A cysteine, paired with a second in a glycine-rich loop, is the most distinctive residue of this site on an FeS cluster biogenesis domain-containing protein from Halomonas. The binder is a 94-residue miniprotein. Every structure here is computed, and each mutation's effect is deduced from a modelled interface, with nothing measured.

Target: MSENPIEITPAAAAHIKDNGGVVTVRLAPRHGCCGGVASLAIAEPRAPDVPADYANFDLGGIRLFIAHELVGEGLRIDCEGWWKLRRLYVDGAAVQTPRQH

Starting binder: HKYRYPRIVFTPKGKKRPIRFSVKTSSKNVPPKIKPSKSSSYEFEEEDDGNTATLRAKGDGVDVTIVIYMEDGYLVLKVYDKNDNQIDIISFPL

Modelled complex:
Amino acid sequence: MSENPIEITPAAAAHIKDNGGVVTVRLAPRHGCCGGVASLAIAEPRAPDVPADYANFDLGGIRLFIAHELVGEGLRIDCEGWWKLRRLYVDGAAVQTPRQH
Amino acid sequence: HKYRYPRIVFTPKGKKRPIRFSVKTSSKNVPPKIKPSKSSSYEFEEEDDGNTATLRAKGDGVDVTIVIYMEDGYLVLKVYDKNDNQIDIISFPL
């Protein structure tokens, strides 16, 4: 049984390893005027500023730091671009099923 | 084209419970589609009109409508209250 907190594609794994073997998955907030806080889930090929705020996993030689609220949400780290313009992103393609109250 | 599904988390002002959803996107020429995360306990209503996608989230004293579209590579969220007043606009570069 796999207990992976997040899937990492082979392309993403290669990029992470090329950049030191550490990846952070976090919510990046953006503020508008008045209505609240919106965040985008993002992946960065580096350790977080405050590691204690994150869940910590070792996944096939990659050190993962992931925001607690994103663990096990059916997310995936993928990589886009080519050569030196590669960047990581978080993909939420899996639709989470409704829960009964 | 390859579609992406960014995950968005919106916490309304003064509330602790976030609205979670993924948005199907590809380029600025393909309108987004919303896939709400069912891990939240909100009741959701969805629709789209070919250029925008709309998600209404209701529950726990929250009644907001989020209108979502792509503009010049940005994912734009316009947030409205129950009386159709715009209460926020947020954009994310993708």

The binder's first strand pairs with the target strand V37 to A41, while its last strand runs past the target's loop, G32 to G35. Each candidate is built from the best design so far, the incumbent, and compared with it. Mutations are always in the binder.

What do V9→I, P32→L and V64→Q do together?

Prediction: Computed affinity is higher, and this candidate becomes the incumbent. In the first strand, I9 keeps valine's contact with target L27 and its backbone bond to target S39. Binder positions 32 and 64 have no lasting target contact before or after. Binder D88 gains a hydrogen bond to the target's C34 backbone, while binder I87 loses hold of target G35. No single mutation can be credited.

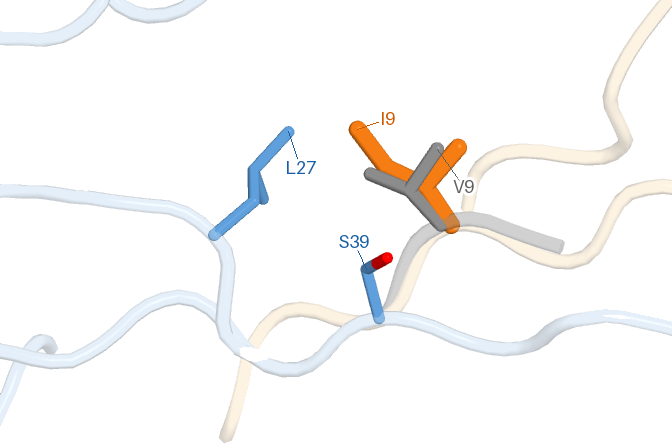
V9→I beside target L27 and S39, with the old side chain gray, the new one orange and target residues blue. In every panel, a dashed line is a polar contact in that particular model; only those that persist from model to model count as bonds in the text.

How does the combination Y5→D, S37→K and S91→H fare?

Prediction: It is computed to be unfavorable. Loop residue Y5 lies against target D91, G92 and A93. Aspartate gives up much of that contact and puts a negative charge near D91, a plausible but unisolated cost. Binder K37 gains a salt bridge to target E73, and H91, like serine, only grazes target R30.

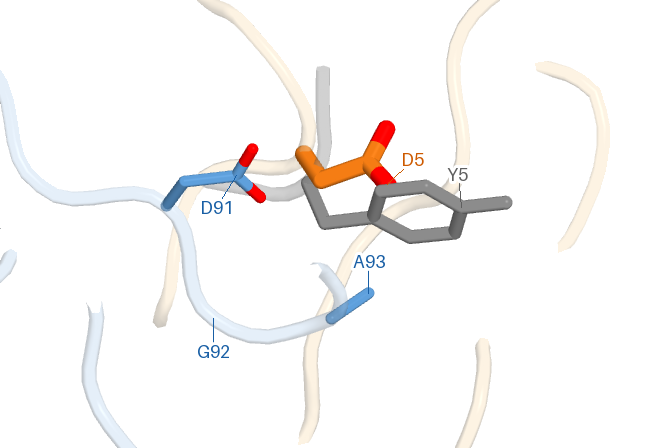
Y5→D with target D91, G92 and A93.

What follows from I34→D, in the binder's third strand?

Prediction: Predicted affinity is lower. Neither side chain steadily touches the target, so the contacts do not explain this. Replacing a hydrophobic strand residue with a charge may disturb the binder's fold.

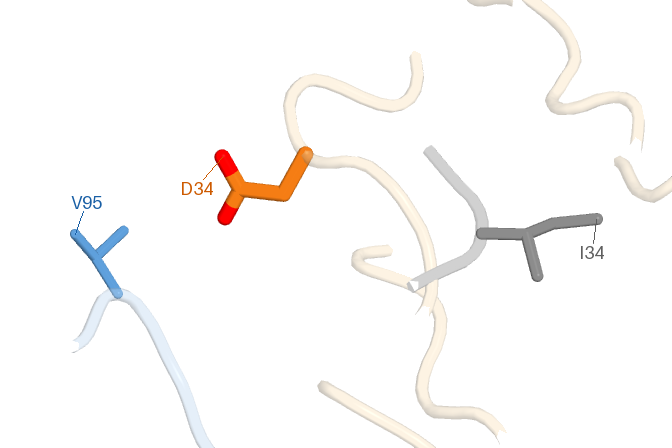
I34→D near target V95, with the old binder laid onto the new pose.

What about I87→L, in the last strand?

Prediction: The mutation is computed to be favorable and is carried forward. Isoleucine only brushes target C34, whereas leucine rests against both C34 and G35. Branching farther from the backbone may let it fit this loop better.

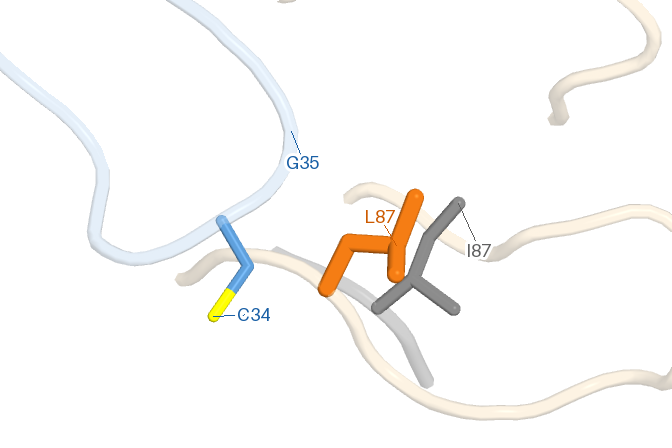
I87→L with target C34 and G35.

What happens with L77→R, in the seventh strand?

Prediction: Modelled affinity falls sharply. Both residues only skim target A38, but binder I8 loses target L40, and binder K13 and L87 lose target C34. Leucine probably supports hydrophobic packing behind the interface, where a charge fits poorly.

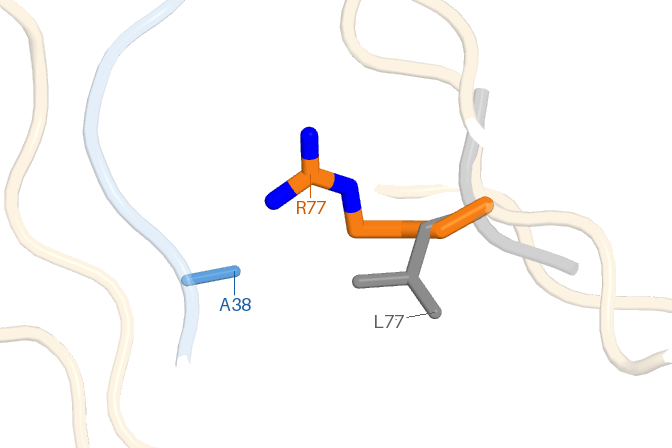
L77→R near target A38.

What is the effect of Y3→R, near the binder's N-terminus?

Prediction: Affinity is predicted to be lower. Tyrosine has no persistent target contact, and arginine makes only glancing ones with target Y89 and D91. Binder R20 gains a salt bridge to target E73. These changes leave the decline unexplained.

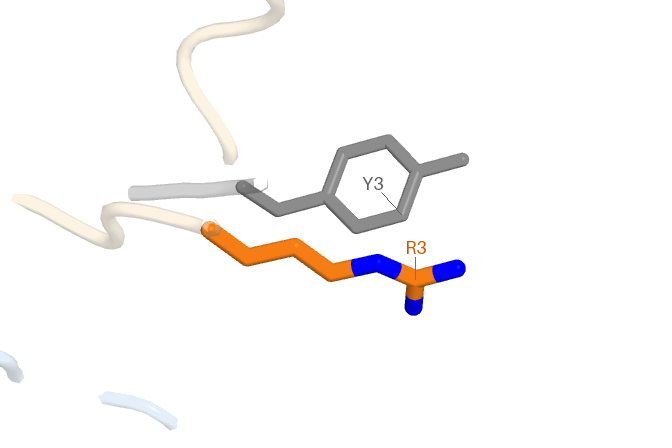
Y3→R, with no target residue close enough to be drawn.

How do P6→V, F92→M and L94→Y perform as a set?

Prediction: They are computed to be strongly unfavorable. Loop residue V6 gains firmer contact with target L40, while terminal Y94 loses leucine's light touch there. In the last strand, F92 spans target R30, A38, S39 and L40, and methionine loses S39. Giving up the broad ring or the rigid proline could matter, but the effects cannot be separated.

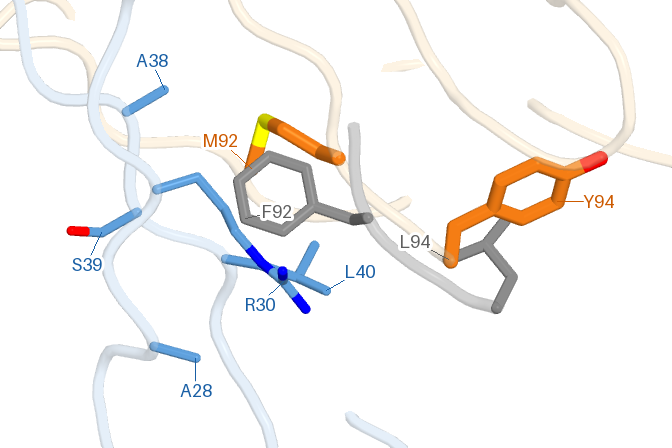
F92→M and L94→Y with target A28, R30, A38, S39 and L40.

What comes of I9→E, F10→E and D88→Y?

Prediction: Predicted affinity is far lower, and the candidate has no reliable placement on the target. In the incumbent, I9 meets target L27, F10 covers target G35 to A38, and D88 hydrogen-bonds to the cysteine loop's backbone. Charges now replace hydrophobic groups and a ring replaces the carboxylate, and any of these could contribute.

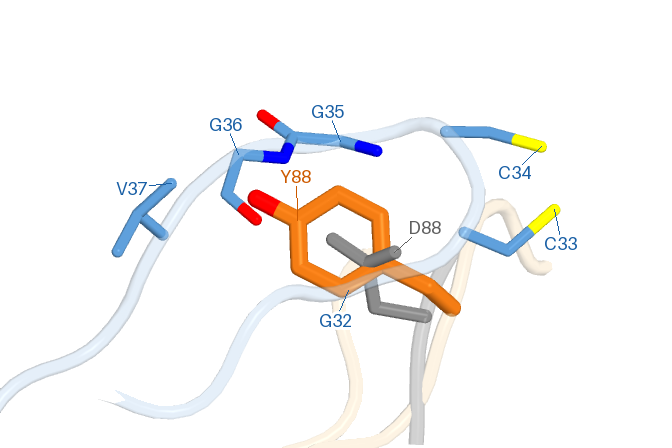
D88→Y laid onto the incumbent's pose, with target G32 through V37.

Where do I8→Q, R20→Q and I90→L lead?

Prediction: Computed affinity drops steeply, and the binding arrangement becomes uncertain. In the incumbent, I8 contacts target L40, second-strand R20 grazes target E73, and last-strand I90 fits against target R30, G32 and A38. Polar glutamine beside L40 is one suspect, though nothing isolates it.

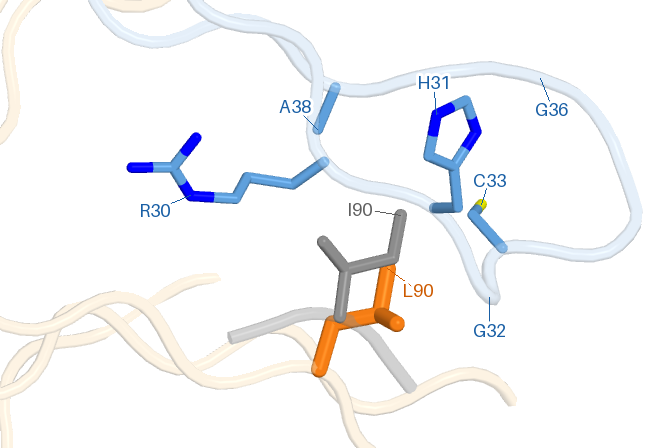
I90→L with target R30, H31, G32, C33, G36 and A38.

What is the result of I9→M, F10→W and L77→N?

Prediction: The set is computed to be unfavorable. M9 preserves isoleucine's contacts. The larger W10 loses target G35, N77 loses leucine's slight contact with target A38, and binder K13 lets go of the cysteine loop. Ring size or polarity at 77 could be responsible.

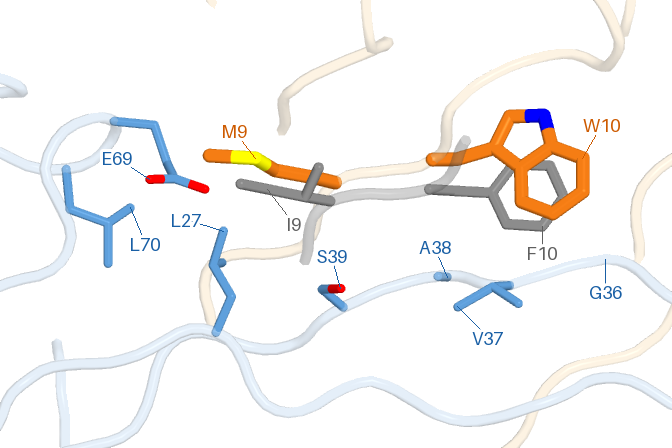
F10→W and I9→M with target L27, G36 to S39, E69 and L70.

How does L87→M compare?

Prediction: Modelled affinity is essentially unchanged, and leucine stays. Methionine meets the same target residues, C34 and G35. Both are hydrophobic and unbranched next to the backbone, which may be what this position favors.

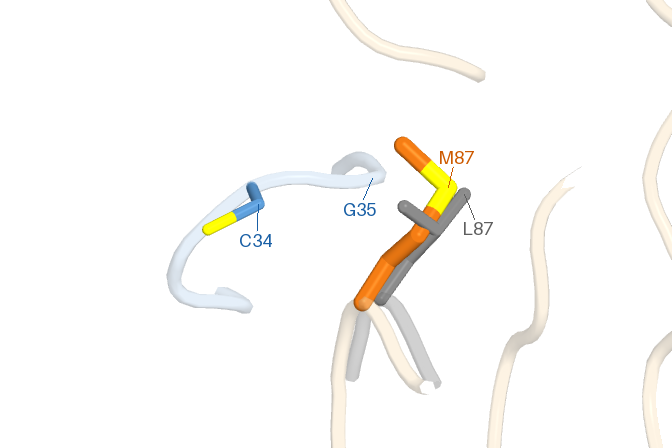
L87→M with target C34 and G35.

What does R4→S do in the N-terminal loop?

Prediction: Predicted affinity is much lower. Arginine forms a salt bridge with target E80 and lies against target Y89, while short serine holds neither. Those interactions apparently outweigh any repulsion from nearby target R87. Binder K13 also loses its grip on the cysteine loop.

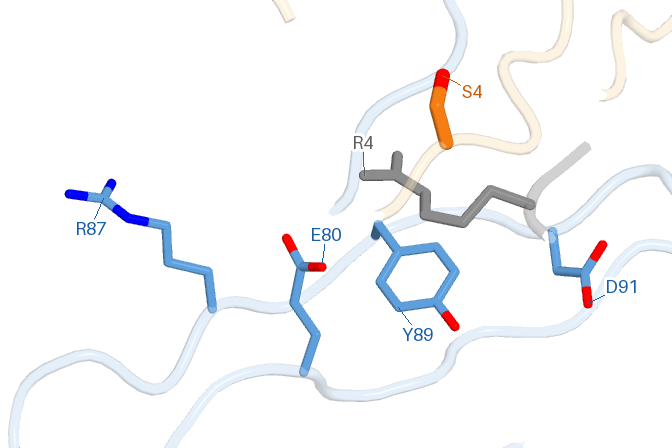
R4→S with target E80, R87, Y89 and D91.

What does D88→Y do alone?

Prediction: It is computed to be highly unfavorable. Aspartate accepts hydrogen bonds from the target backbone along C33 to G36, while tyrosine only leans on G36. Binder F10 also loses target G35 and G36. A compact carboxylate seems suited to gathering the loop's backbone NH groups. This mutation could by itself account for much of the earlier decline with I9→E and F10→E.

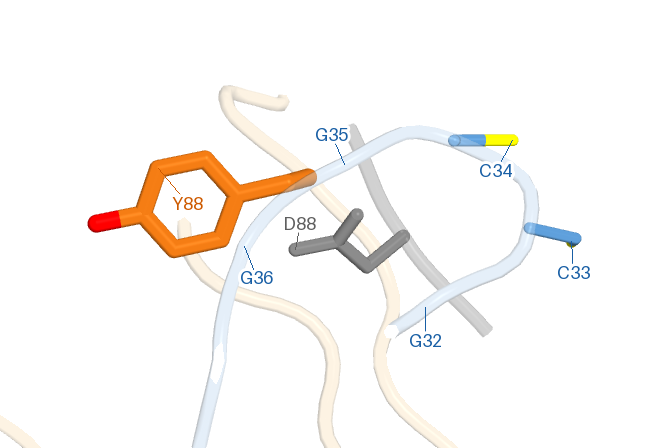
D88→Y with target G32 through G36.

What about L94→G, at the C-terminus?

Prediction: Expected affinity goes down. Leucine lightly touches target L40 and R87, and glycine keeps neither contact. Binder I8 also separates from L40, suggesting that the terminal side chain helps organize this hydrophobic patch.

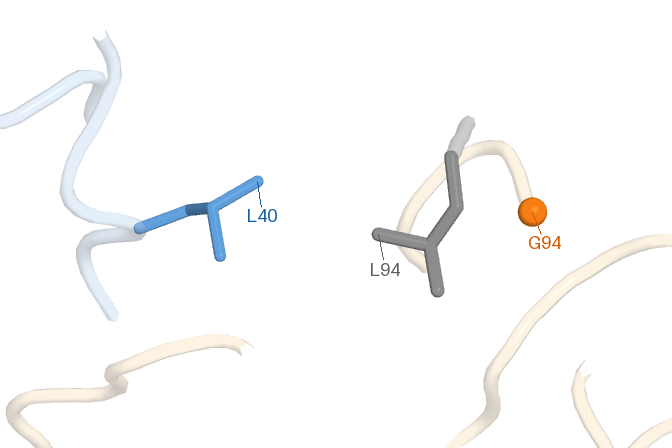
L94→G near target L40.

How does I8→V fare in the first strand?

Prediction: Computed affinity stays about level, and isoleucine is retained. The shorter valine only brushes target S39 and L40, where isoleucine sits firmly against L40. A slightly smaller hydrophobic residue appears to be tolerated.

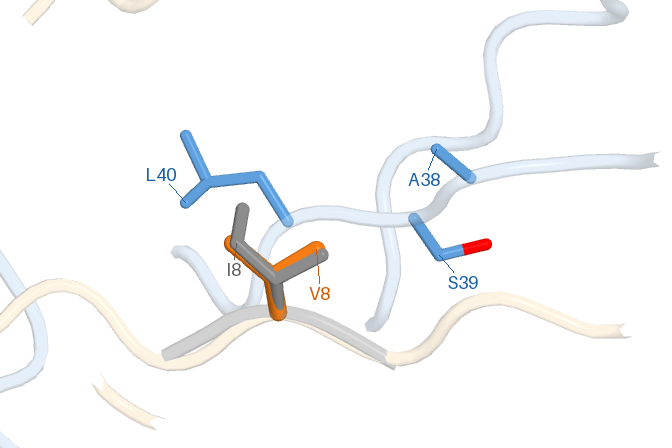
I8→V with target A38, S39 and L40.

What follows from I9→L, F10→H and L87→Y?

Prediction: Predicted affinity is far lower, with no dependable model of the complex. The mutations alter the residue facing target L27, make the ring over target G35 to A38 more polar, and add bulk beside target C34. Their separate costs are unknown.

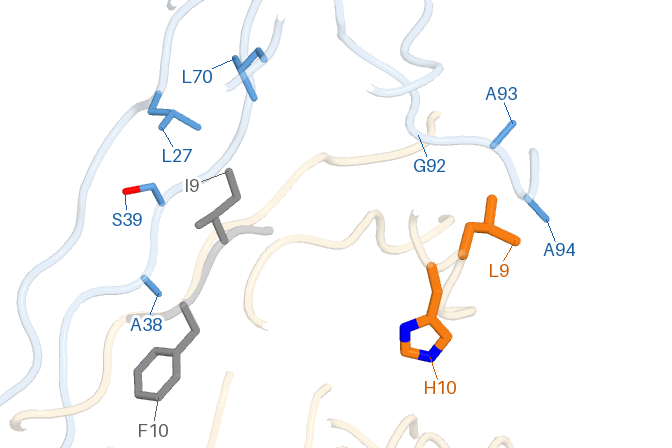
I9→L and F10→H laid onto the incumbent's pose, with target L27, A38, S39, L70 and G92 to A94.

What is the effect of S22→T, in the second strand?

Prediction: Modelled affinity rises, giving a new incumbent. Serine hydrogen-bonds to the backbone of target G92, whereas threonine nestles against that residue, perhaps helped by its added methyl. The salt bridge from binder R20 to target E73 appears too, but it also occurs in unfavorable candidates and is insufficient as an explanation.

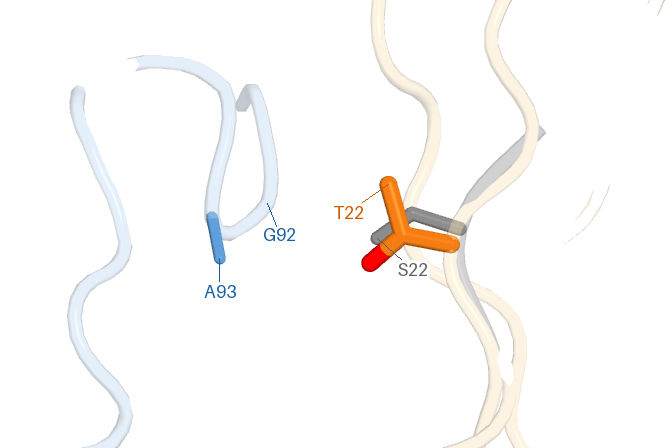
S22→T with target G92 and A93.

What happens with T22→V?

Prediction: The mutation is computed to be unfavorable. Valine has nearly the same shape and still contacts target G92, so the contacts show no cause. Taken with serine, this suggests that the position benefits from having both a hydroxyl and a methyl.

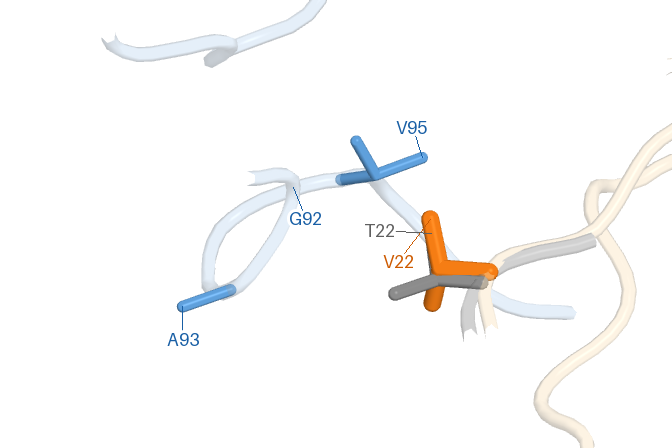
T22→V with target G92, A93 and V95.

What does F10→Y do?

Prediction: Predicted affinity is lower. Phenylalanine covers target G35 to A38, but tyrosine keeps only A38, and binder K13 loses its backbone bond to target G35. The added hydroxyl may not fit this close approach to the target's backbone.

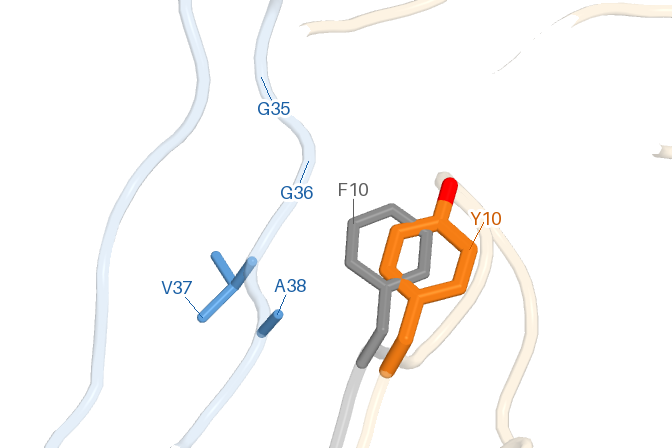
F10→Y with target G35, G36, V37 and A38.

The best design overall carries V9→I, P32→L, V64→Q, I87→L and S22→T. Its modelled interface is confident, and its predicted affinity is far higher than the starting binder's.

Final binder: HKYRYPRIIFTPKGKKRPIRFTVKTSSKNVPLKIKPSKSSSYEFEEEDDGNTATLRAKGDGVDQTIVIYMEDGYLVLKVYDKNDNQLDIISFPL

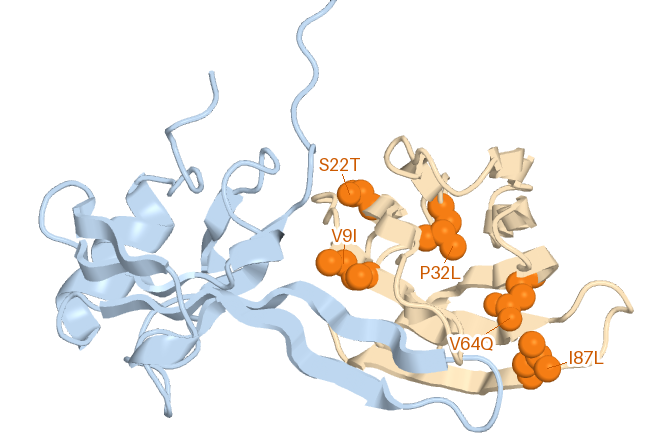
The whole final complex, with the target pale blue, the binder pale orange and side chains that differ from the start as orange spheres.

For this target, the predictions favor a binder strand that pairs with V37 to A41, offering aliphatic side chains at positions 8 and 9 to target L40 and L27, and phenylalanine at 10 over the glycines. At the cysteine loop, they favor aspartate at binder 88 for the backbone and leucine or methionine at 87 beside target C34. Binder R4 suits target E80 and Y89, and threonine at 22 suits target G92. Binder Y5, I90 and F92 also carry the modelled interface, though none is tested alone.

The predictions argue against a bulky ring at binder 88, tyrosine at 10, valine at 22, arginine at 3 and trimming the side chain at 4 or 94. They also disfavor putting a charge in place of binder I34 or L77, even though these residues make little or no contact with the target.